The target is MSMEG_0570 family nitrogen starvation response protein, from Alphaproteobacteria.

Target sequence: MPETRFTVRWPDGRTEQLYSPSTVVRDHLTAGQTYPLEDFTQRCRVALEQASTRVEAKYGYRCTSADDQLAQIERKVSTFKAPADVVCLSIS

Starting minibinder sequence: SLSPAQREISKLIEALDNGELTKQEVAKEAAKVVKEAAKSKSGKKRAVLEKLLKIFEKAANGDAENITKEDLFILLFDAAHNLRS

Backbone model:
Amino acid sequence: MPETRFTVRWPDGRTEQLYSPSTVVRDHLTAGQTYPLEDFTQRCRVALEQASTRVEAKYGYRCTSADDQLAQIERKVSTFKAPADVVCLSIS
Amino acid sequence: SLSPAQREISKLIEALDNGELTKQEVAKEAAKVVKEAAKSKSGKKRAVLEKLLKIFEKAANGDAENITKEDLFILLFDAAHNLRS
Repeated sequence: MPETRFTVRWPDGRTEQLYSPSTVVRDHLTAGQTYPLEDFTQRCRVALEQASTRVEAKYGYRCTSADDQLAQIERKVSTFKAPADVVCLSIS
Repeated sequence: SLSPAQREISKLIEALDNGELTKQEVAKEAAKVVKEAAKSKSGKKRAVLEKLLKIFEKAANGDAENITKEDLFILLFDAAHNLRS
């Protein structure tokens, strides 16, 4: 599959599989690495907006799967009180 | 689990990835799936699927702007995303 899946452990210990429609997320996250929530969010934003921006520039519409995944990440992060960390467990 | 339309899109992603179908052939089949499945969607999902349909139809006709394999994967994934029930 050409899309990228990355699994994280949230600050409450729960795991979740997240998706990117492209491989760009591999340039921004490292499996096994722990990130402050704000840093993790910014890395995901850069990666997912790159996919949406590429589609928008060429086809005149934004990739909704990338935008929706970023929105879901932002909502999830907002449920935790800073400071908190998230672990990138795997990228496949 | 996947809807029938999502399953068809997944088969096209695999066929493109393994070289079984060309970009043009995949776009033609994707247009057929999206055209039919969009009829049962409304709101934002239908609007996105209708835009994707136009892109796939242009690529299927061979007179569309350059579509890369990478772009087609992103567009197919977005189609599957919007085909959720």

All structures and binding outcomes here are computational predictions, and none has been measured.

The first variant changes binder Lys35 to Arg, in helix 2, where the lysine has no lasting contact with the target. The replacement is predicted to be tolerated, with no gain. Arginine makes no contact either, and it keeps the same charge. The starting design remains the template, the best design so far on which each variant is built.

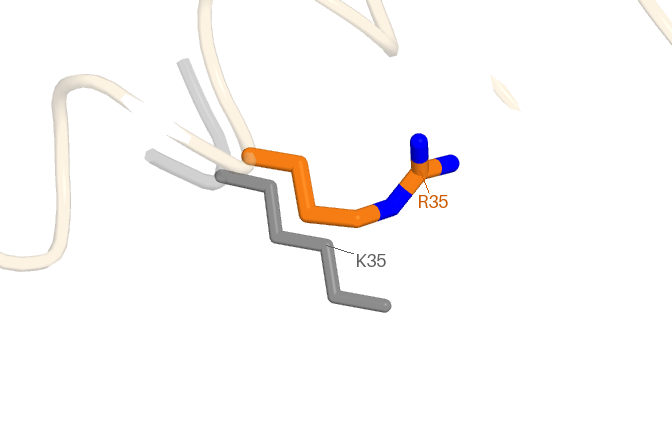
Lys35 to Arg, with no target residue near enough to draw; close-ups show old side chains in gray, new ones in orange and target residues in blue. In every panel, a dashed line is a polar contact in that particular model; a bond that most other predictions lack is treated as absent in the text.

Next come Ile13 to Val in helix 1 and Lys45 to Arg in helix 3. Ile13 rests against target Met1 and Pro2, while Lys45 has no regular partner. Predicted affinity is essentially unchanged, and the template stays. Neither new residue holds a contact, and binder Phe73 shifts from target Pro2 to Met1. The packing of Ile13 against the target's N-terminus therefore seems to contribute little.

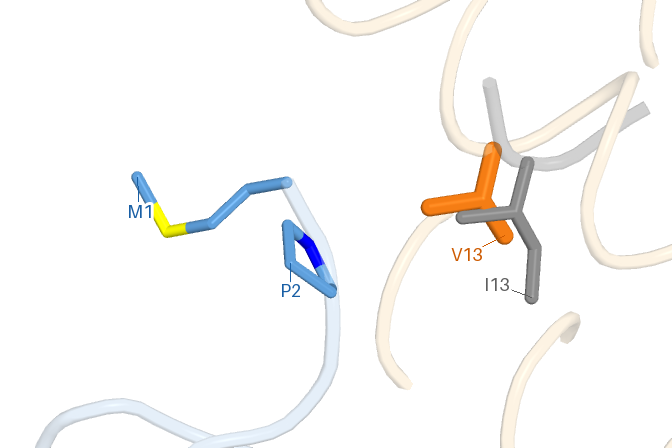
Ile13 to Val, with target Met1 and Pro2.

Lys44 to Arg alters another helix 3 lysine that makes no stable contact. This replacement is predicted to strengthen binding, and the variant becomes the template. Arg44 lies against target Thr64 and forms a salt bridge with target Asp68. Since the charge is the same, the gain probably comes from arginine's longer reach and its broad guanidinium group, which pairs well with a carboxylate.

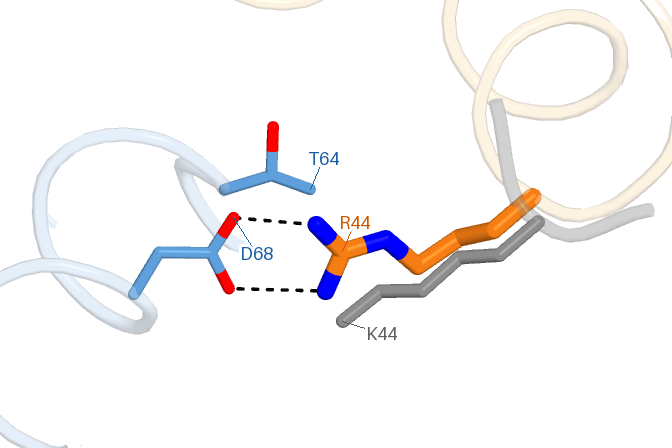
Lys44 to Arg, with target Thr64 and Asp68.

Arg44 to Leu puts a hydrophobic side chain in place of the one touching target Thr64 and Asp68. Predicted affinity is lower, so Arg44 is kept. Leucine, shorter and uncharged, loses both contacts, which supports the idea that this position helps by reaching the aspartate.

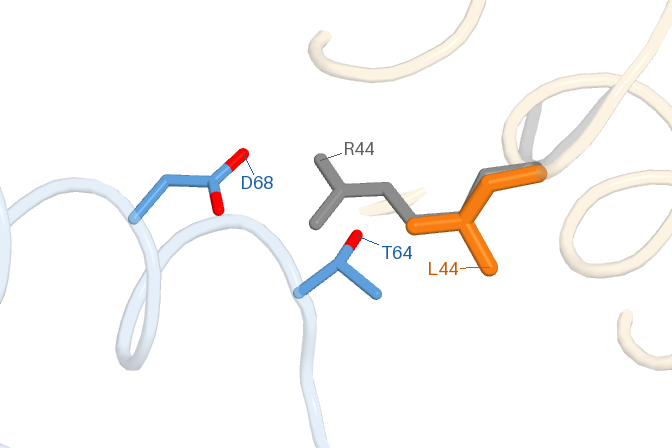
Arg44 to Leu, with target Thr64 and Asp68.

One variant combines Val48 to Leu, Ile67 to Leu, Leu75 to Glu and Asn82 to Ala. In the template, Val48 in helix 3 contacts target Tyr61 and Thr64, and loop residue Ile67 contacts target Tyr59. In helix 4, Leu75 lies against both tyrosines and Asn82 hydrogen-bonds to target Thr64. The set is predicted to be very damaging and is dropped. No reliable bound arrangement emerges, so new contacts cannot be described. A carboxylate at 75, pressed against aromatic rings, is a plausible cause, but the other replacements may contribute.

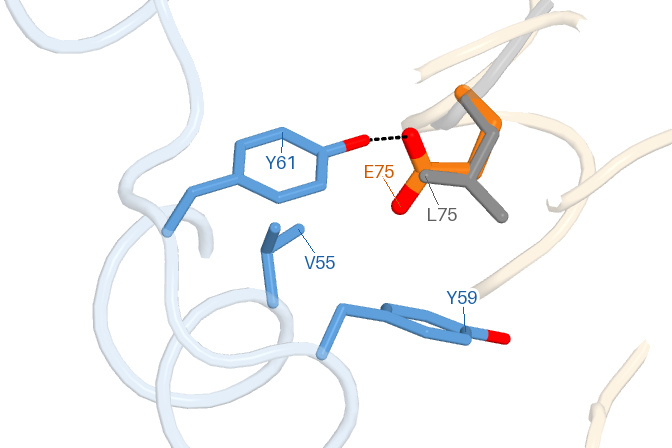
Leu75 to Glu, with target Val55, Tyr59 and Tyr61.

Val48 to Ala, on its own, shortens the side chain that meets target Tyr61 and Thr64. It is predicted to weaken binding, and the template keeps valine. Alanine still touches Tyr61 but no longer reaches Thr64, and binder Arg44 also loses that threonine. Binder Ile74 gains a contact with target Val55, apparently too little to offset the thinner packing around Thr64.

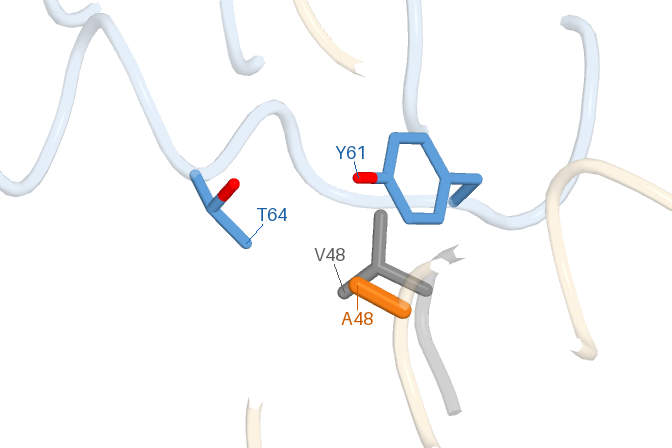
Val48 to Ala, with target Tyr61 and Thr64.

Ile74 to Met and Leu75 to Tyr change neighbors in helix 4. Ile74 sits against target Pro21 and Ser22, and Leu75 against target Tyr59 and Tyr61. Predicted affinity is much lower, and neither replacement is retained. Met74 touches target Pro21, Ala51, Val55 and Cys63, while Tyr75 adds target Val55 to the two tyrosines. Elsewhere, binder Ile55 loses target Tyr61 and Arg44 loses target Thr64. The new side chains may crowd the center of the interface and displace helix 3, though their effects cannot be separated.

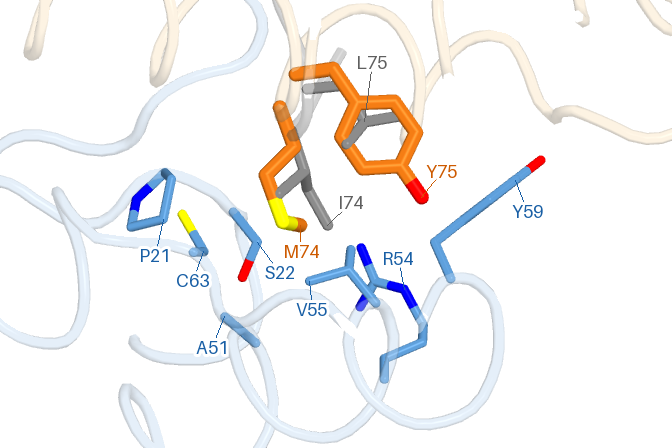
Ile74 to Met and Leu75 to Tyr, with target Pro21, Ser22, Ala51, Arg54, Val55, Tyr59 and Cys63.

His81 to Thr affects a helix 4 residue that covers target Thr64, Ser65 and Asp68 and hydrogen-bonds to the aspartate. This single replacement is predicted to weaken binding greatly, so the template is unchanged. Threonine touches only Ser65, and binder Arg44 slips off target Thr64. The position seems to need a side chain large enough to span this stretch of target helix and deliver a polar group to Asp68.

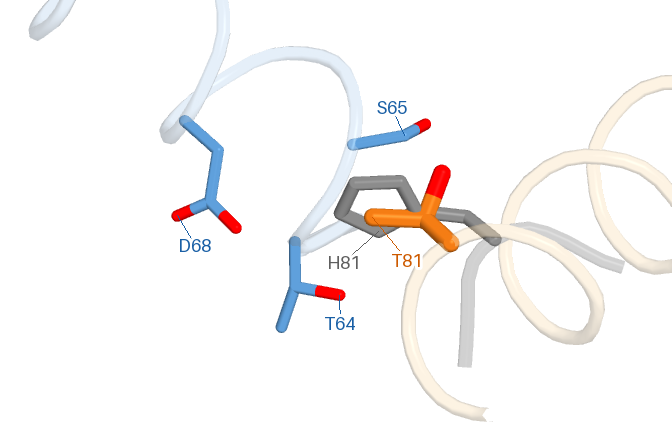
His81 to Thr, with target Thr64, Ser65 and Asp68.

Another helix 4 variant carries Asp71 to Thr, Ile74 to Met, Phe77 to Met and Asp78 to Ser. Asp71 forms salt bridges with target Arg54 and Lys58 and a hydrogen bond with target Tyr59. Ile74 contacts target Pro21 and Ser22, and Phe77 contacts target Glu3, Pro21 and Ser65. Asp78 hydrogen-bonds to target Tyr61, Thr64 and Ser65, including the backbone of the latter two. Predicted affinity is far lower, and the variant is set aside. The complex cannot be modelled with confidence. Losing both carboxylates is a likely reason, since neutral hydroxyls cannot form salt bridges and would be poor substitutes in the network around Asp78.

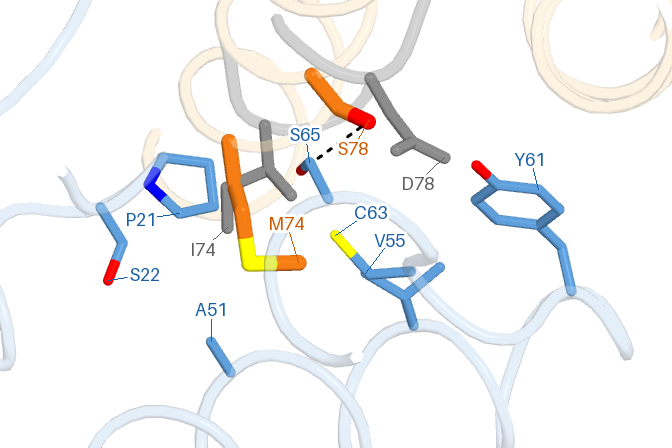
Asp78 to Ser and Ile74 to Met, with target Pro21, Ser22, Ala51, Val55, Tyr61, Cys63 and Ser65.

Ser10 to Arg, Leu21 to Met, Val48 to Ala and His81 to Tyr are tried together. Ser10 in helix 1 and Leu21 in a loop have no regular target partners. Val48 meets target Tyr61 and Thr64, and His81 meets target Thr64, Ser65 and Asp68. The combination is predicted to be advantageous, and all four replacements enter the template.

Arg10 forms a salt bridge with target Glu3, and Tyr81 preserves the histidine's contacts, including the hydrogen bond to Asp68. Met21 makes no contact. Ala48 retains only Tyr61, Arg44 loses target Thr64, and binder Ile74 and Leu75 both gain target Val55. Because Ala48 alone is unfavorable, the new salt bridge, the larger ring at 81 or both probably supply the gain.

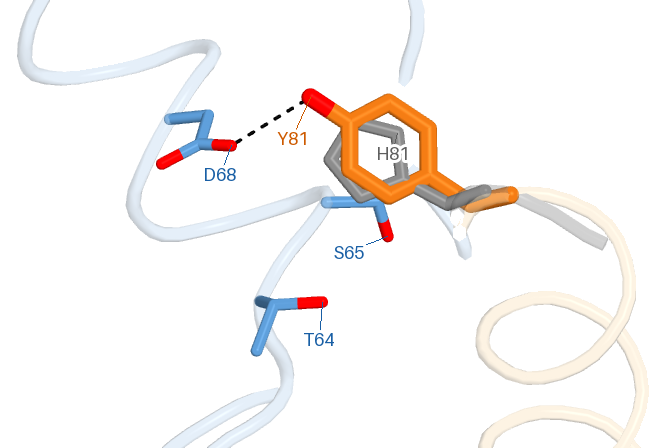
His81 to Tyr, with target Thr64, Ser65 and Asp68.

Ile67 to Met and Phe77 to Leu involve the loop residue beside target Tyr59 and the helix 4 ring against target Glu3, Pro21 and Ser65. Predicted affinity is higher, making this pair part of the template. Met67 keeps Tyr59, and Leu77 keeps Glu3 and Pro21 but gives up Ser65. Binder Ile74 also loses target Ser22. These contacts do not explain the improvement, and neither replacement can be credited alone.

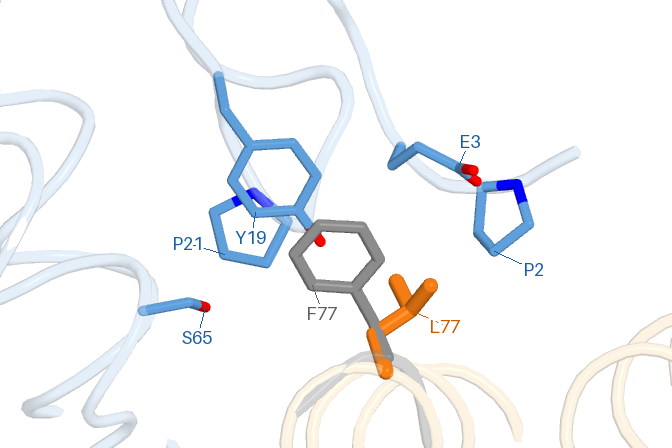
Phe77 to Leu, with target Pro2, Glu3, Tyr19, Pro21 and Ser65.

Ala48 to Ile and Leu75 to Tyr enlarge two residues that contact target Tyr61, with Leu75 also touching target Val55 and Tyr59. The pair is predicted to be damaging and is not adopted. Ile48 reaches target Thr64 as well, and Tyr75 has the same partners as leucine. However, binder Ile55 loses target Tyr59, and the backbone hydrogen bond involving binder Asn66 moves from target Lys58 to Tyr59. Both variants with Tyr75 disturb Ile55, suggesting that the ring is too bulky here, although it is never tested alone.

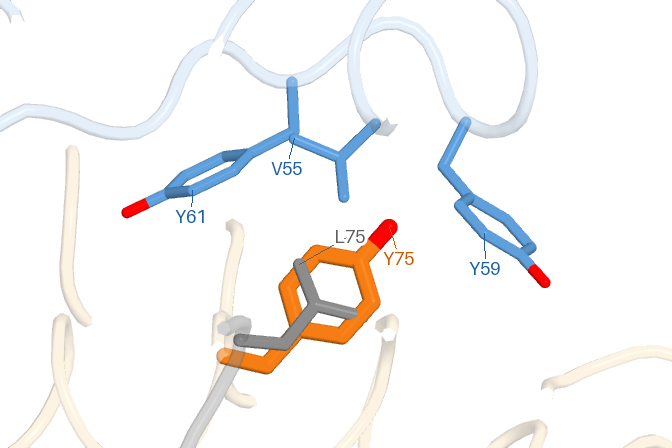
Leu75 to Tyr, with target Val55, Tyr59 and Tyr61.

The next variant has Arg10 to Met, Ile13 to Phe, Arg44 to Lys and Ile74 to Glu. The arginines pair with target Glu3 and Asp68, respectively. Ile13 contacts target Met1 and Pro2, and Ile74 now lies against target Val55 and Cys63. Together they are predicted to weaken binding severely, and the template stands. Both arginine salt bridges disappear, while Phe13 keeps the isoleucine's partners. Glu74 pairs with target Arg54 and touches target Pro21 and Val55, but binder Leu75 loses Val55. The new salt bridge probably cannot repay the lost ones and the cost of placing a charge against a nonpolar patch.

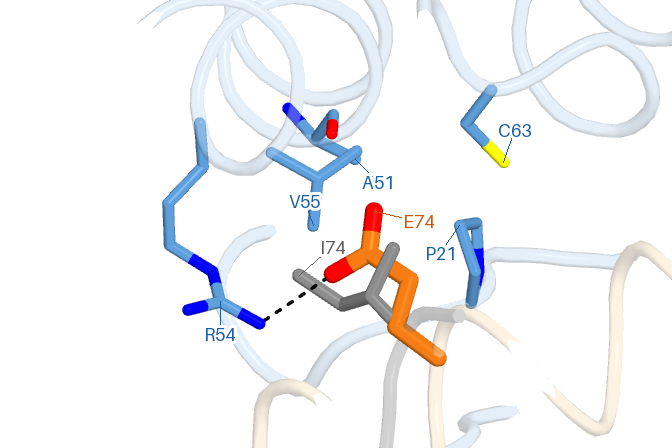
Ile74 to Glu, with target Pro21, Ala51, Arg54, Val55 and Cys63.

Arg10 to Glu is combined with Lys51 to Arg, Thr68 to Ile and Leu77 to Ile. Arg10 pairs with target Glu3, Lys51 in helix 3 rests on target Tyr61, and Leu77 contacts target Glu3 and Pro21. Loop residue Thr68 only grazes target Arg54, Lys58 and Tyr59. The result is a much lower predicted affinity, so none is carried forward. Arg51 adds a hydrogen bond to the backbone of target Gly60, Ile77 adds target Pro2 and Tyr19, and Ile68 remains marginal. Glu10 loses the salt bridge, and binder Asn66 loses its backbone hydrogen bond with target Lys58. Reversing the charge near Glu3 may account for part of the decline.

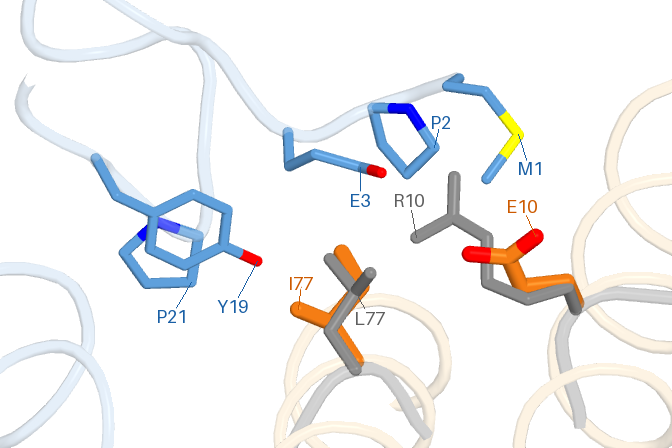
Leu77 to Ile and Arg10 to Glu, with target Met1, Pro2, Glu3, Tyr19 and Pro21.

Ala48 to Glu, Thr68 to Asn, Asn82 to Val and Arg84 to Leu form another variant. Ala48 touches target Tyr61, and Asn82 hydrogen-bonds to target Thr64. Thr68 skims target Arg54, Lys58 and Tyr59, and loop residue Arg84 skims target Asp68. These replacements are predicted to be highly damaging and are discarded. Glu48 still meets Tyr61, Asn68 stays peripheral, Leu84 makes no contact, and Val82 cannot form the side-chain hydrogen bond. Binder Asn66 again loses target Lys58, and Phe73 gains target Met1 as Ile13 loses target Pro2. The charge beside Tyr61 and the missing bond to Thr64 are both plausible causes.

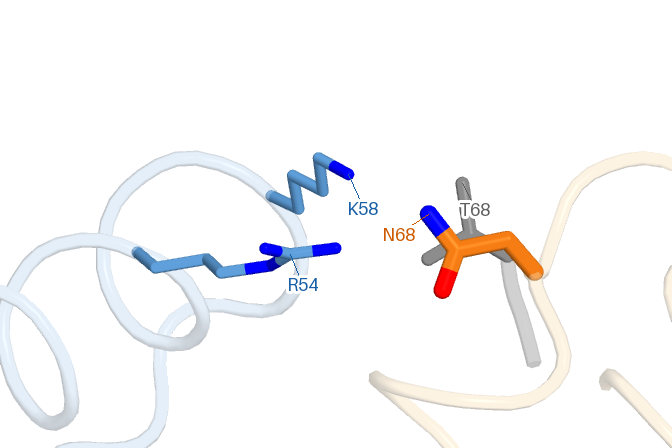
Thr68 to Asn, with target Arg54 and Lys58.

Glu14 to Ile, Arg44 to Phe, Glu70 to Asp and Asp78 to Pro are introduced at once. Glu14 in helix 1 has no stable contact, and Glu70 in helix 4 only brushes target Arg54. Arg44 pairs with target Asp68, and Asp78 hydrogen-bonds to target Tyr61, Thr64 and Ser65. Predicted affinity is far lower, leaving the template as it is. No dependable binding mode is found. Proline would remove the Asp78 network and probably distort helix 4, while phenylalanine cannot replace the Arg44 salt bridge.

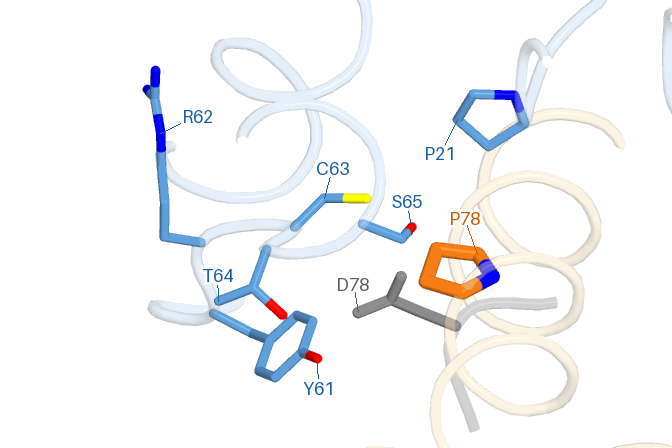
Asp78 to Pro, with target Pro21, Tyr61, Arg62, Cys63, Thr64 and Ser65.

Lys32 to Arg in helix 2 and Glu65 to Pro in a loop change residues with no lasting target contact. The pair is predicted to be tolerated without benefit and is not kept. Neither new side chain engages the target, although binder Asp71 picks up some packing against target Lys58. A loop outside the contact surface can probably accommodate proline more easily than an interface helix can.

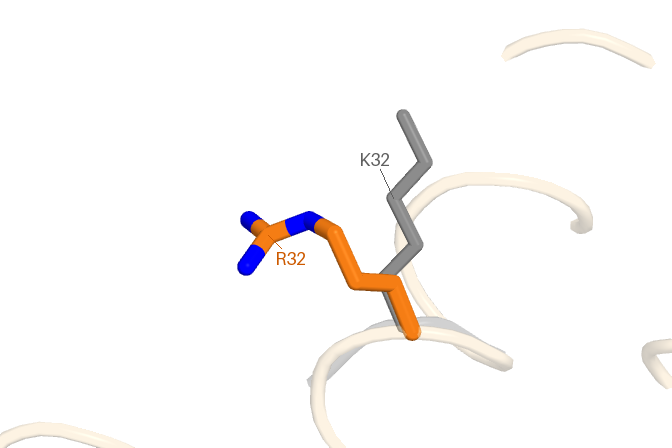
Lys32 to Arg, with no target residue within drawing range.

Ile55 to Trp replaces a helix 3 side chain that lies against target Tyr59 and Tyr61. It is predicted to weaken binding, and isoleucine stays. Tryptophan contacts Tyr59 and hydrogen-bonds to its backbone, but it loses Tyr61, and binder Leu75 loses Tyr59. The large indole seems to disrupt the shared packing around the tyrosines by more than its hydrogen bond repays.

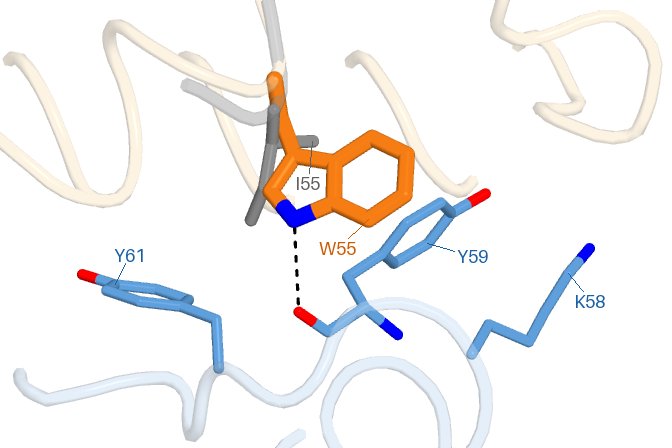
Ile55 to Trp, with target Lys58, Tyr59 and Tyr61.

Leu52 to Tyr in helix 3 accompanies Phe73 to Met, Leu77 to Arg and Asn82 to Ser in helix 4. Leu52 contacts target Tyr61, Phe73 contacts target Pro2, Leu77 contacts target Glu3 and Pro21, and Asn82 hydrogen-bonds to target Thr64. Predicted affinity is much lower, and the template is retained. Arg77 forms hydrogen bonds involving the backbone at target Pro2, Tyr19 and Pro21. However, Tyr52 only grazes Thr64, and Met73 and Ser82 lose their contacts. Binder Ile13, Ala48 and Ile74 also lose target Met1, Tyr61 and Cys63, respectively. This widespread loss of packing probably outweighs the new polar bonds.

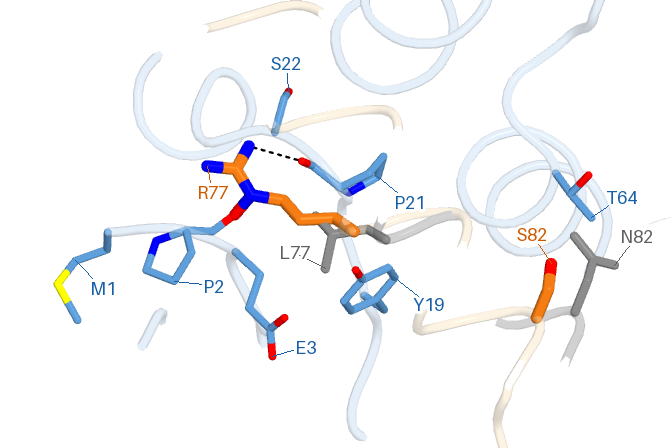
Leu77 to Arg and Asn82 to Ser, with target Met1, Pro2, Glu3, Tyr19, Pro21, Ser22 and Thr64.

The best design overall carries Ser10 to Arg, Leu21 to Met, Lys44 to Arg, Val48 to Ala, Ile67 to Met, Phe77 to Leu and His81 to Tyr. Its interface is modelled with confidence, and its predicted affinity is much higher than that of the starting design.

Final sequence: SLSPAQREIRKLIEALDNGEMTKQEVAKEAAKVVKEAAKSKSGRKRAALEKLLKIFEKAANGDAENMTKEDLFILLLDAAYNLRS

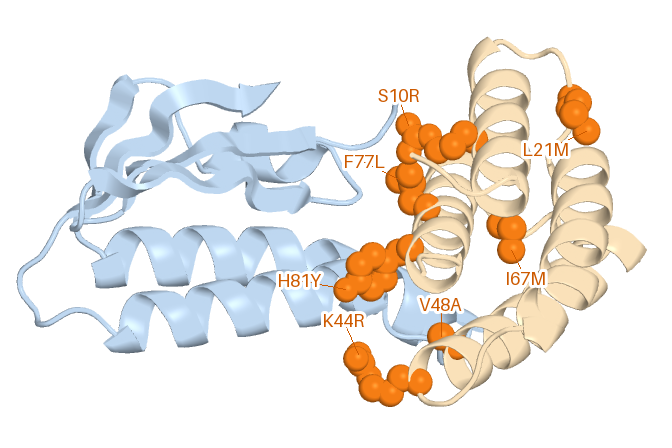
The final complex, with the target in pale blue, the binder in pale orange and the side chains that differ from the start as orange spheres.

The predictions favor a binder that surrounds target Val55, Tyr59 and Tyr61 with moderately sized nonpolar side chains, here Leu52, Ile55, Met67, Ile74 and Leu75. Leu77 extends this packing to target Pro21. Position 48 also faces Tyr61, and although the final design has alanine there, valine does better in the only direct comparison.

Around this core, the predictions favor specific polar partners. Binder Asp71 pairs with target Arg54 and Lys58, while Asp78 and Asn82 bond to the target around Thr64, though these three are only ever replaced alongside other residues. The clearest evidence concerns target Asp68, which is best served by arginine at binder position 44 and a hydrogen-bonding ring, histidine or tyrosine, at 81. Arg10 opposite target Glu3 probably helps too.

The predictions disfavor a short side chain at 81 and tryptophan at 55. With less certainty, they also disfavor tyrosine at 75, carboxylates at 48, 74 or 75, and any loss of Asp78. Conservative replacements away from the interface bring no predicted gain, and a new contact tends not to pay when it displaces existing packing.